# A Nanobody Interface on a Phage Tail Assembly Protein

The target is a phage tail assembly protein from Enterobacteriaceae; the sequence shown may be one domain of it.

Target sequence: MNKENVVTLDKPVVRGEQIIDQVTLMKPTAGTLRGVSLAAVANAEVDALIKVLPRMTAPMLTEQELAALELPDLVALAGKVVGFLSPSSAQ

Starting nanobody, numbered sequentially along the chain: EVQLVESGGGLVQPGGSLRLSCAASGGTISTAVIGWFRQAPGKEREFVAAITVSRGRTAYADSVKGRFTISADNSKNTAYLQMNSLKPEDTAVYYCAKSERNRITDWGQGTLVTVSS

Predicted structure:
Amino acid sequence: MNKENVVTLDKPVVRGEQIIDQVTLMKPTAGTLRGVSLAAVANAEVDALIKVLPRMTAPMLTEQELAALELPDLVALAGKVVGFLSPSSAQ
Amino acid sequence: EVQLVESGGGLVQPGGSLRLSCAASGGTISTAVIGWFRQAPGKEREFVAAITVSRGRTAYADSVKGRFTISADNSKNTAYLQMNSLKPEDTAVYYCAKSERNRITDWGQGTLVTVSS
């Protein structure tokens, strides 16, 4: 029931005394992808995703936190990222 | 504004087991993440375990993985922490916490666990 850009994490990320179970993906611009291969992002390469996701998540997930995600959560985030790059209808 | 009350703490020998309970009142835990944290003397409070109650999904600190198990019972509005193979370094005040939408909204008062021979 949340907005379509929200991912509910299957396994929460813990940061100090904060438990993060929901992450909002912000729509990227070309600047968001600067320094990262567009082809690598479009192909959902893990290294590229770990570099761009901190620029696109609220609350911001660090590269270390993203590297520790279980695959179902990484895939859910990747799906949103790749979806933003698609030329097809956003609907 | 949920009230959380921990219980089950005590003195136990190394290698022993304890089960902590976190009973909630004034609101449901069914939509929340329930976490256990602990604070040893002279140290900052640290994460131990969490459960996303609606999904039954868990997270553990590396120091307790394989020894501690978090669970929840929605019908009793209660979360549990089963602590096995206890070590002296597990000595701490254990707090439960309720988190919703990435923020801890409520803390319990804590229960003392002492692991000593």

Nothing here was tested in the laboratory: the structures and all effects on binding are a model's predictions.

## CDR2 beside Thr8, Leu9 and Asp10

The first design carried Arg57Gly/Arg101Ser, in CDR2 and CDR3 of the binder. Predicted binding was improved, and both substitutions were carried forward. Arg57 had packed against the target's Asp10 and formed a salt bridge with it, whereas Gly57 only grazed Asp10 and Pro12. Binder Arg55 still paired with Asp10, so the second arginine may have been redundant. Arg55 also gained packing on Thr8, and the side chain of Thr52 gained a hydrogen bond to the backbone of Asp10. Residue 101 had little contact before and no lasting one after.

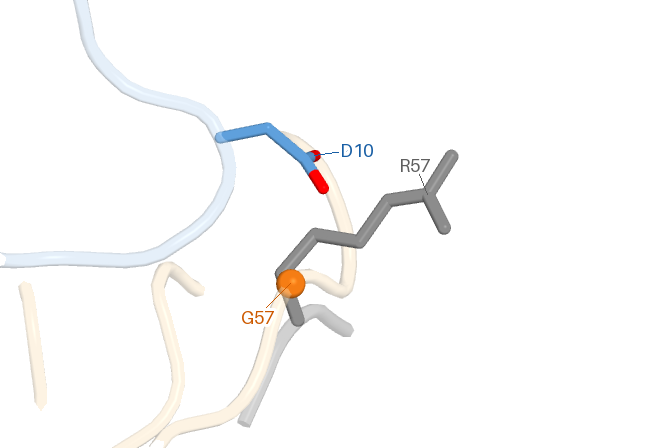
Arg57Gly beside target Asp10, with the old side chain in gray, the new one in orange and the target residue in blue. Throughout, dashed lines are the polar contacts of just the one model drawn; the discussion ignores those that don't recur across predictions.

Next came Ile34Met/Thr52Phe/Ser101Arg, spanning all three CDRs. The combination is expected to help, and it became the running best. Phe52 gave up threonine's hydrogen bond to the Asp10 backbone but packed on Thr8, Leu9 and Asp21 of the target. The larger aromatic surface probably suits this patch, though credit is shared. Arg101, restored to the starting residue, packed on Gln22 and made a backbone hydrogen bond to Asp21. Met34, like Ile34, had no lasting target contact.

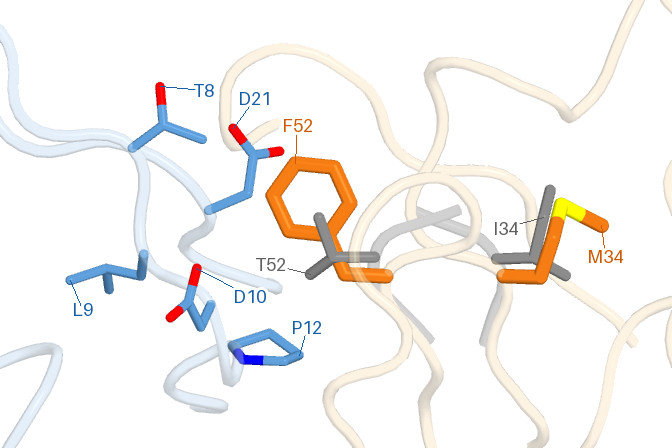
Thr52Phe and Ile34Met, shown with target residues Thr8, Leu9, Asp10, Pro12 and Asp21.

## CDR3 beside Gln18 to Gln22

Arg55Thr/Arg101Asn/Asn102Gly changed one CDR2 residue and two neighbors in CDR3. Predicted binding was sharply reduced, so the running best stood. The model found no reliable placement for this design, leaving only the lost contacts to consider. Arg55 had paired with Asp10, while the side chain of Asn102 had hydrogen-bonded to the backbone of Asp21 and Gln22. Threonine has no charge and glycine no side chain, so neither could replace those interactions. The three effects cannot be separated.

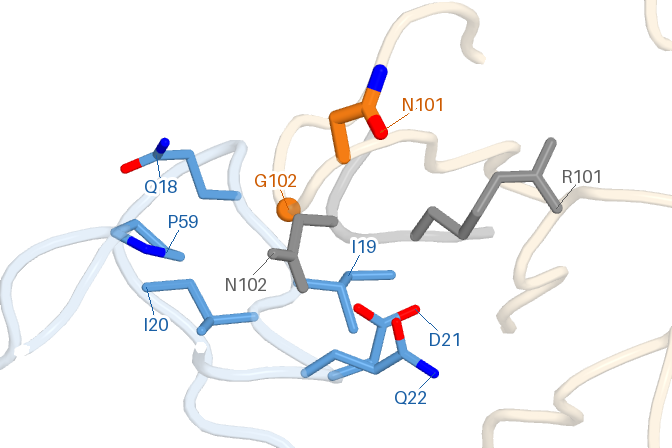
Asn102Gly and Arg101Asn, shown with target residues Gln18, Ile19, Ile20, Asp21, Gln22 and Pro59.

## CDR1 and CDR2 around Pro12, Val14 and Ile19

Gly35Ala/Ala50Tyr paired a small change in CDR1 with a large one at the start of CDR2. It improved predicted binding and became the running best. Ala50 had only grazed Pro12 and Ile19. Tyr50 packed on Pro12, Val14 and Ile19, and its side chain hydrogen-bonded to the Pro12 backbone. An aromatic ring with a polar hydroxyl plausibly suits this mixed surface. Ala35 merely grazed Ile19, and Phe52 gained packing on Pro12. In exchange, Val33 lost contact with Pro12 and Phe37 with Ile19.

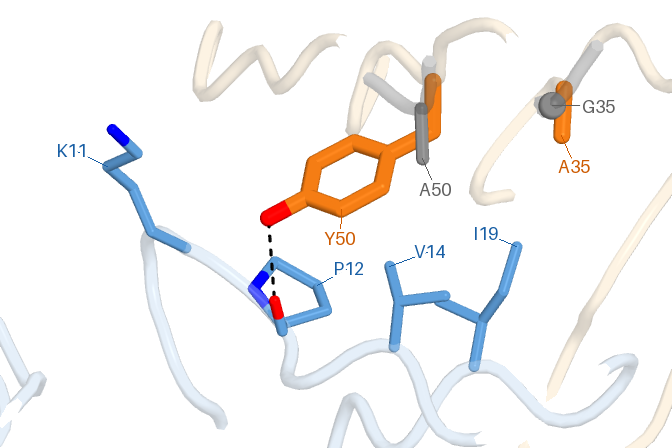
Ala50Tyr and Gly35Ala, shown with target residues Lys11, Pro12, Val14 and Ile19.

With Val33Asn/Asn102His/Arg103Ile, the substitutions fell in CDR1 and CDR3. They are expected to hurt binding badly, and they were not kept. Val33 had packed on Ile19 and Asp21, Asn102 had held the Asp21 and Gln22 backbone through its side chain, and Arg103 had only brushed Ile19. Polar asparagine is probably a poorer partner than valine for Ile19. Without a dependable predicted pose, the share of each change remains unknown.

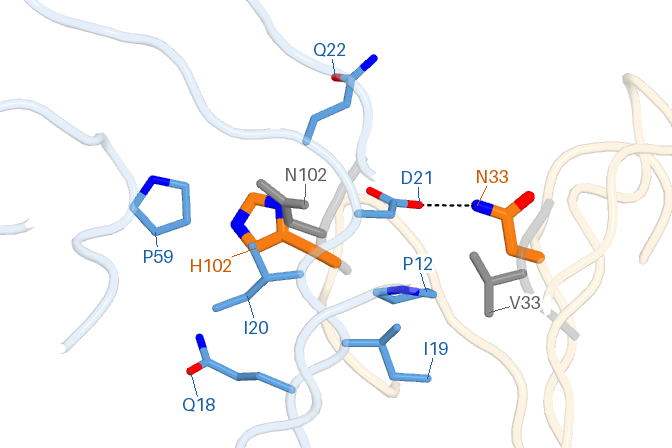
Asn102His and Val33Asn, shown with target residues Pro12, Gln18, Ile19, Ile20, Asp21, Gln22 and Pro59.

Val33Leu/Tyr50Pro altered two neighboring contact points in CDR1 and CDR2. Predicted binding fell sharply, leaving the running best in place. Tyr50 had covered Pro12, Val14 and Ile19 while hydrogen-bonding to the Pro12 backbone. Proline has neither the aromatic ring nor the hydroxyl, a likely contributor to the loss. The modelled position was too uncertain to show what Leu33 did.

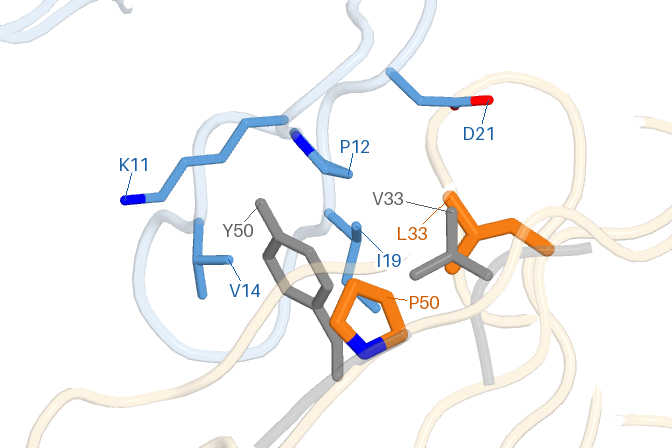
Tyr50Pro and Val33Leu, shown with target residues Lys11, Pro12, Val14, Ile19 and Asp21.

In Tyr50Phe/Arg101Trp/Asn102Lys, one CDR2 change accompanied two in CDR3. The model again expected a severe loss, and the design was set aside. Phenylalanine keeps an aromatic ring but lacks the hydroxyl, so it could not replace tyrosine's side-chain hydrogen bond to Pro12. That may have mattered, but Arg101's packing on Gln22 and Asn102's several contacts were also disturbed. No trustworthy new interface emerged to divide the blame.

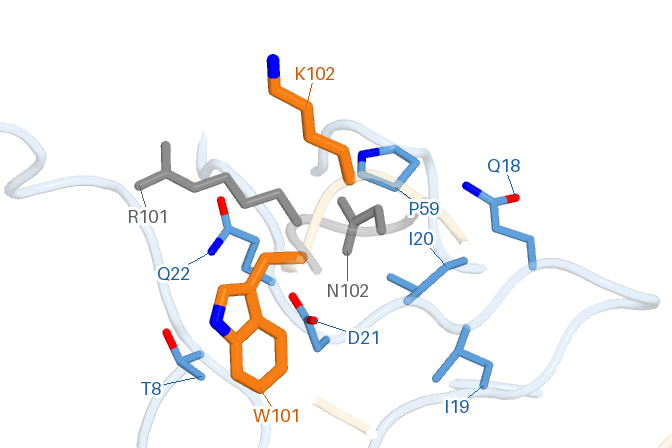
Asn102Lys and Arg101Trp, with the variant laid onto the earlier design's pose, beside target residues Thr8, Gln18, Ile19, Ile20, Asp21, Gln22 and Pro59.

## CDR2 and CDR3 between Pro12 and Gln22

Glu100Leu/Arg101Val replaced two charged CDR3 residues with hydrophobic ones. Predicted binding was essentially unchanged, and the running best was retained. Glu100 had only grazed Asp21, as did Leu100. Val101 still packed on Gln22 and added a backbone hydrogen bond to Asp21, although Asn102 lost its packing on Gln22. Arginine's charge at 101 therefore seems unnecessary for the contact with Gln22.

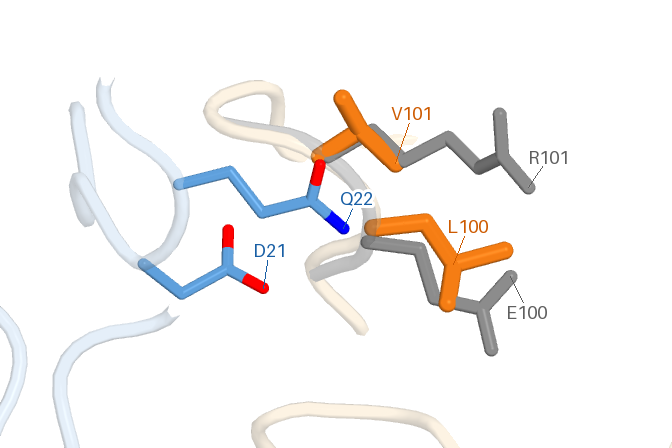
Arg101Val and Glu100Leu, shown with target residues Asp21 and Gln22.

Tyr50Ala/Phe52Ile trimmed both aromatic residues in CDR2. Predicted binding was reduced, and neither change was adopted. Ala50 only brushed Pro12 and Ile19, losing contact with Val14 and the hydrogen bond to the Pro12 backbone. Ile52 kept Pro12 and Asp21 but exchanged Thr8 for Lys11. Phe37, Ala59 and Ile104 gained contacts with Ile19, Pro12 and Glu17 respectively, while Arg101 lost Gln22. The smaller side chains probably gave less cover overall.

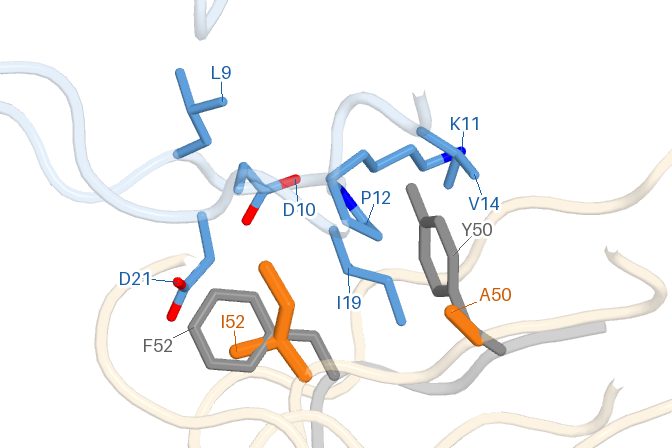
Phe52Ile and Tyr50Ala, shown with target residues Leu9, Asp10, Lys11, Pro12, Val14, Ile19 and Asp21.

Val33Leu/Arg103Ser combined substitutions in CDR1 and CDR3. The pair is expected to hurt, so the running best did not change. Leu33 kept its packing on Ile19 and gained Pro12, but lost Asp21. Residue 103 grazed Ile19 before and after. Elsewhere, Arg45 gained packing on Glu17 and Arg101 lost Gln22. These modest rearrangements do not clearly explain the drop.

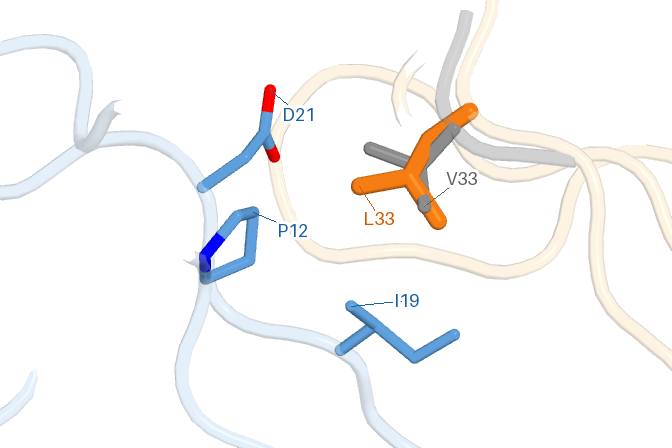
Val33Leu, shown with target residues Pro12, Ile19 and Asp21.

Ala35Leu/Ser99Asp enlarged a CDR1 side chain and put a negative charge into CDR3. Predicted binding was greatly reduced, and the design was dropped. Leu35 packed on Ile19, which Ala35 had only grazed, but Val33 and Tyr50 lost their packing there and Phe52 lost Asp21. Asp99 still packed on Ile19, now with its negative charge close to that of Asp21. Repulsion between the two is a likely part of the problem, alongside the displaced contacts.

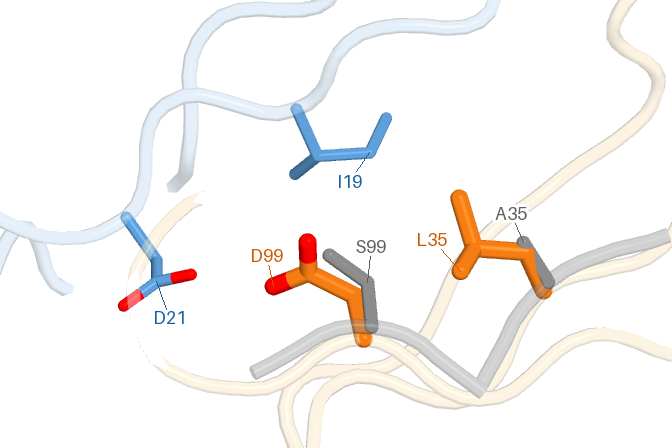
Ser99Asp and Ala35Leu, shown with target residues Ile19 and Asp21.

Tyr50Ala/Phe52Val/Ile104Val reduced the size of three hydrophobic or aromatic side chains, two in CDR2 and one in CDR3. The result was a reduction in predicted binding, and the running best stayed. Ala50 barely met Pro12, and Val52 kept Pro12 but lost Thr8 and Asp21. Position 104 grazed Glu17 either way. Ala59 gained packing on Lys11 and Pro12, and Phe37 on Ile19, but these gains did not offset the expected loss. Reduced side-chain size in CDR2 is the plausible cause.

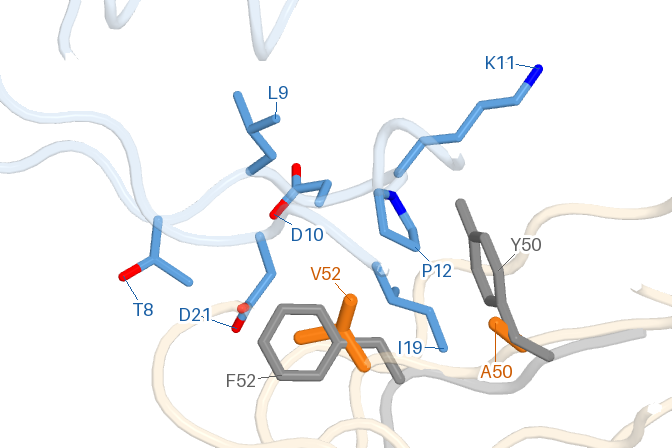
Phe52Val and Tyr50Ala, shown with target residues Thr8, Leu9, Asp10, Lys11, Pro12, Ile19 and Asp21.

Gly57Leu/Ser99Gly/Asn102Glu touched CDR2 once and CDR3 twice. Predicted binding dropped steeply, and none of the three was retained. Gly57 had only grazed Asp10 and Lys11, Ser99 had packed on Ile19, and Asn102 had joined Gln18, Ile20, Asp21 and Gln22. Glutamate brings a negative charge toward Asp21, which may be unfavorable. The model gave no firm arrangement, so the other two changes could also be responsible.

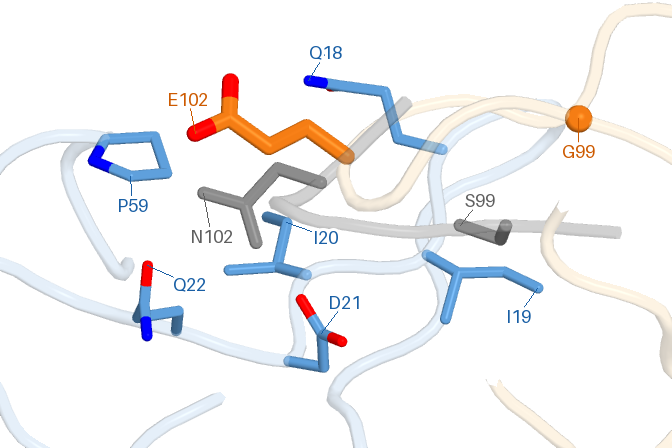
Asn102Glu and Ser99Gly, shown with target residues Gln18, Ile19, Ile20, Asp21, Gln22 and Pro59.

## From Asp21 back to Asp10

Val33Arg/Gly57Leu put a charged side chain in CDR1 and a hydrophobic one in CDR2. Predicted binding was reduced, so the running best remained. Arg33 formed a salt bridge with Asp21 and packed on Gln22, but gave up Ile19; Leu57 packed on Asp10. Around them, Tyr50 exchanged its hydrogen bond to the Pro12 backbone for one to Asp21 and lost Val14, while Phe52 lost Pro12. The new charge pair apparently did not compensate for this disruption.

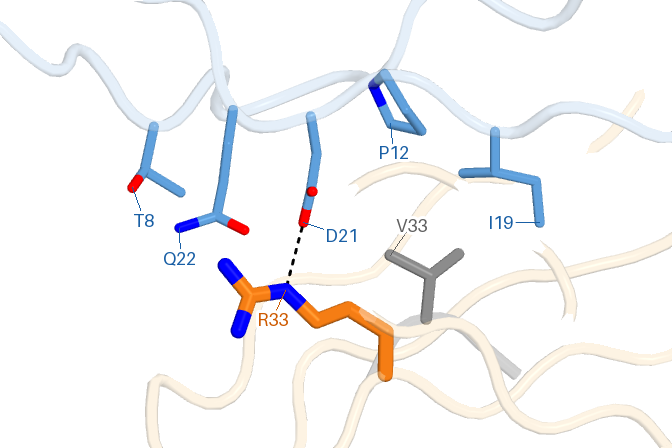
Val33Arg, shown with target residues Thr8, Pro12, Ile19, Asp21 and Gln22.

Ser99Ile/Arg101His changed two CDR3 residues. It is expected to hurt severely, and it was not carried forward. Small, polar Ser99 had packed on Ile19, and Arg101 on Gln22. Isoleucine is bulkier than serine and may have crowded its surroundings, but the model offered no settled pose in which to check this. The earlier contacts alone do not explain so large a loss.

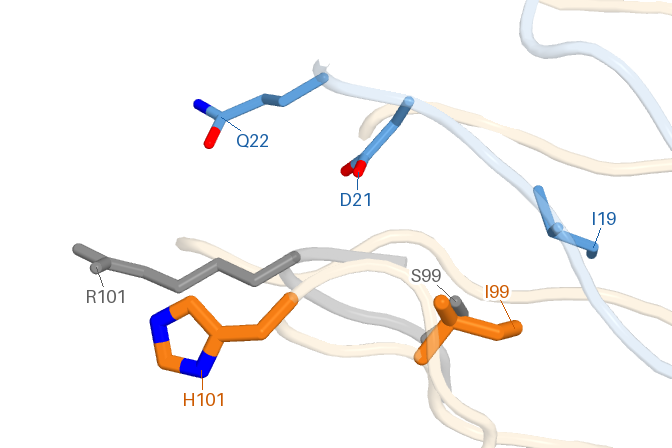
Arg101His and Ser99Ile, shown with target residues Ile19, Asp21 and Gln22.

Phe52Ile/Asn102Gln joined a CDR2 substitution to one in CDR3. Predicted binding was sharply reduced, and the running best was kept. Ile52 held only Pro12, losing Thr8 and Asp21. Gln102 kept its backbone hydrogen bond to Gln18, its packing on Ile20 and its side-chain hydrogen bond to the Gln22 backbone, but lost the one to the Asp21 backbone. Glutamine is longer than asparagine, which may explain the imperfect replacement. New hydrogen bonds from the Arg55 side chain to the backbone of Leu9 and Asp10 did not rescue the prediction.

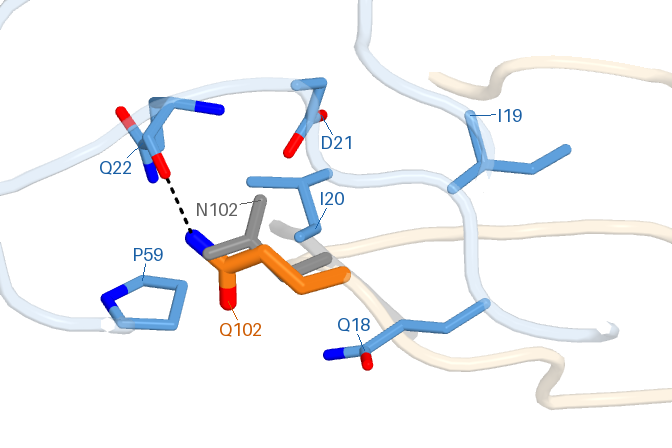
Asn102Gln, shown with target residues Gln18, Ile19, Ile20, Asp21, Gln22 and Pro59.

Ala35Met/Tyr50His/Glu100Gln placed one substitution in each CDR. A large loss of binding was predicted, and the design was rejected. Ala35 and Glu100 had only light contacts, with Ile19 and Asp21 respectively, whereas Tyr50 was a major contact. Histidine is aromatic but smaller than tyrosine, so it may have covered Pro12, Val14 and Ile19 less well. This remains tentative, because the interface could not be modelled with confidence.

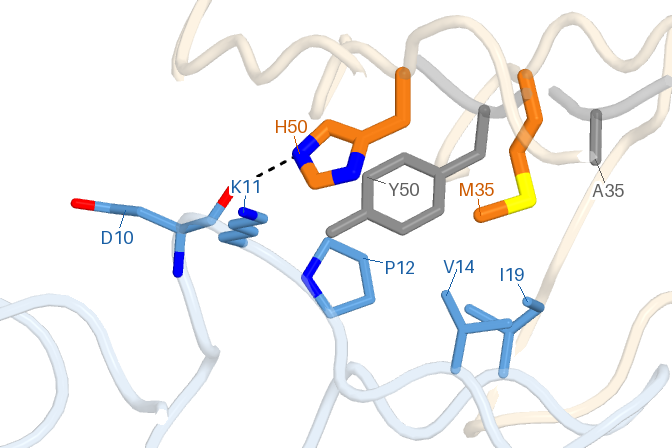
Tyr50His and Ala35Met, shown with target residues Asp10, Lys11, Pro12, Val14 and Ile19.

Tyr50Ile/Arg55Phe altered two CDR2 contacts at once. Predicted binding was severely reduced, leaving the running best as it was. Arg55 had packed on Thr8 and formed a salt bridge with Asp10; uncharged phenylalanine cannot supply that pairing. Isoleucine also lacks the hydroxyl with which Tyr50 had bonded to the Pro12 backbone. Both losses probably contributed, although the model produced no clear replacement interface.

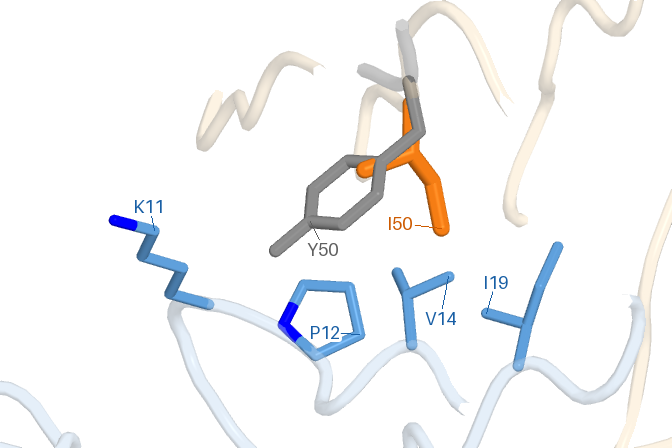
Tyr50Ile, shown with target residues Lys11, Pro12, Val14 and Ile19.

Phe52Gln/Asn102Tyr changed a central residue in each of CDR2 and CDR3. The two together are expected to hurt badly, and the running best was unchanged. The Gln52 side chain hydrogen-bonded to the Leu9 backbone and packed on Pro12, but Thr8 and Asp21 were lost. Tyr102 made backbone hydrogen bonds to Gln18 and Asp21 and packed on Ile20 and Pro59. It lacked asparagine's side-chain hydrogen bonds to the backbone of Asp21 and Gln22, a probable weakness.

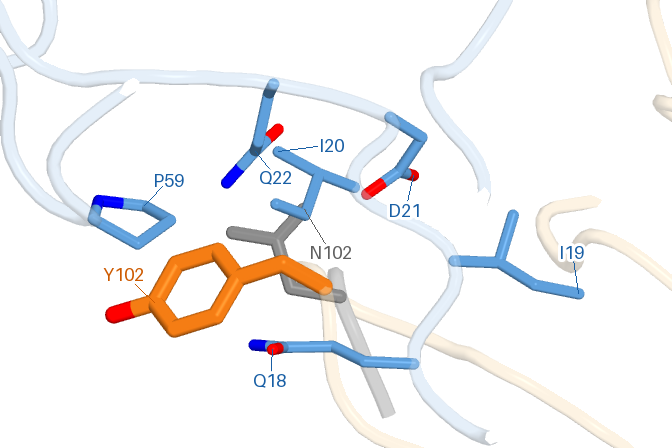
Asn102Tyr, shown with target residues Gln18, Ile19, Ile20, Asp21, Gln22 and Pro59.

## The complete interface

The best design overall was the one completed by Gly35Ala/Ala50Tyr. It differs from the start by Ile34Met, Gly35Ala, Ala50Tyr, Thr52Phe and Arg57Gly, and its predicted binding is far better.

Final nanobody sequence: EVQLVESGGGLVQPGGSLRLSCAASGGTISTAVMAWFRQAPGKEREFVAYIFVSRGGTAYADSVKGRFTISADNSKNTAYLQMNSLKPEDTAVYYCAKSERNRITDWGQGTLVTVSS

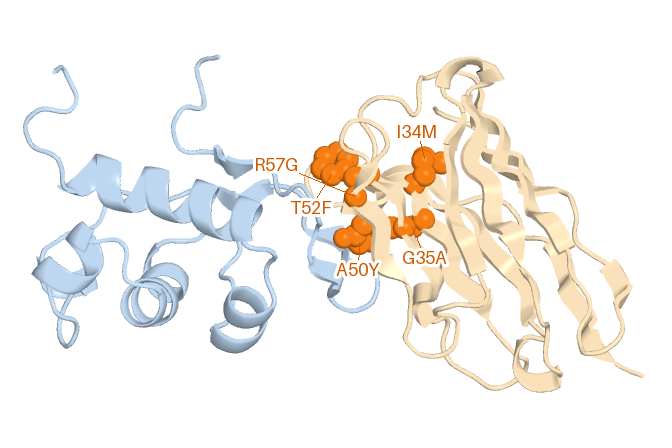
The whole final complex, with the target in pale blue, the binder in pale orange and the side chains that differ from the start as orange spheres.

## What this target wants from a binder

The predictions favor an aromatic CDR2 surface. Tyr50 serves Pro12, Val14 and Ile19; alanine, proline, phenylalanine, histidine and isoleucine all appeared in weaker designs. Phe52 covers Thr8, Pro12 and Asp21, and isoleucine, valine and glutamine fared worse in combination. Arg55 supplies the positive charge for Asp10, and both designs without it lost heavily. At 57, glycine seems sufficient, while leucine brought no benefit.

In CDR3, Asn102 is the residue to preserve. Its side chain holds the backbone of Asp21 and Gln22, and all six replacements came in designs with large predicted losses. Small Ser99 is favored beside Ile19, and Arg101 can probably give way to valine. In CDR1, Val33 suits Ile19 and Asp21 better than the asparagine, leucine or arginine tried, and a small residue at 35 appears safer than leucine or methionine. The framework contributes Arg45, paired with Glu17, and Phe47, packed on Val14; neither was varied.

The main things to avoid are losing the charge at 55, shrinking the aromatic residues at 50 and 52, and adding negative charge near Asp21. Because every design changed at least two residues, these remain predicted preferences rather than isolated effects.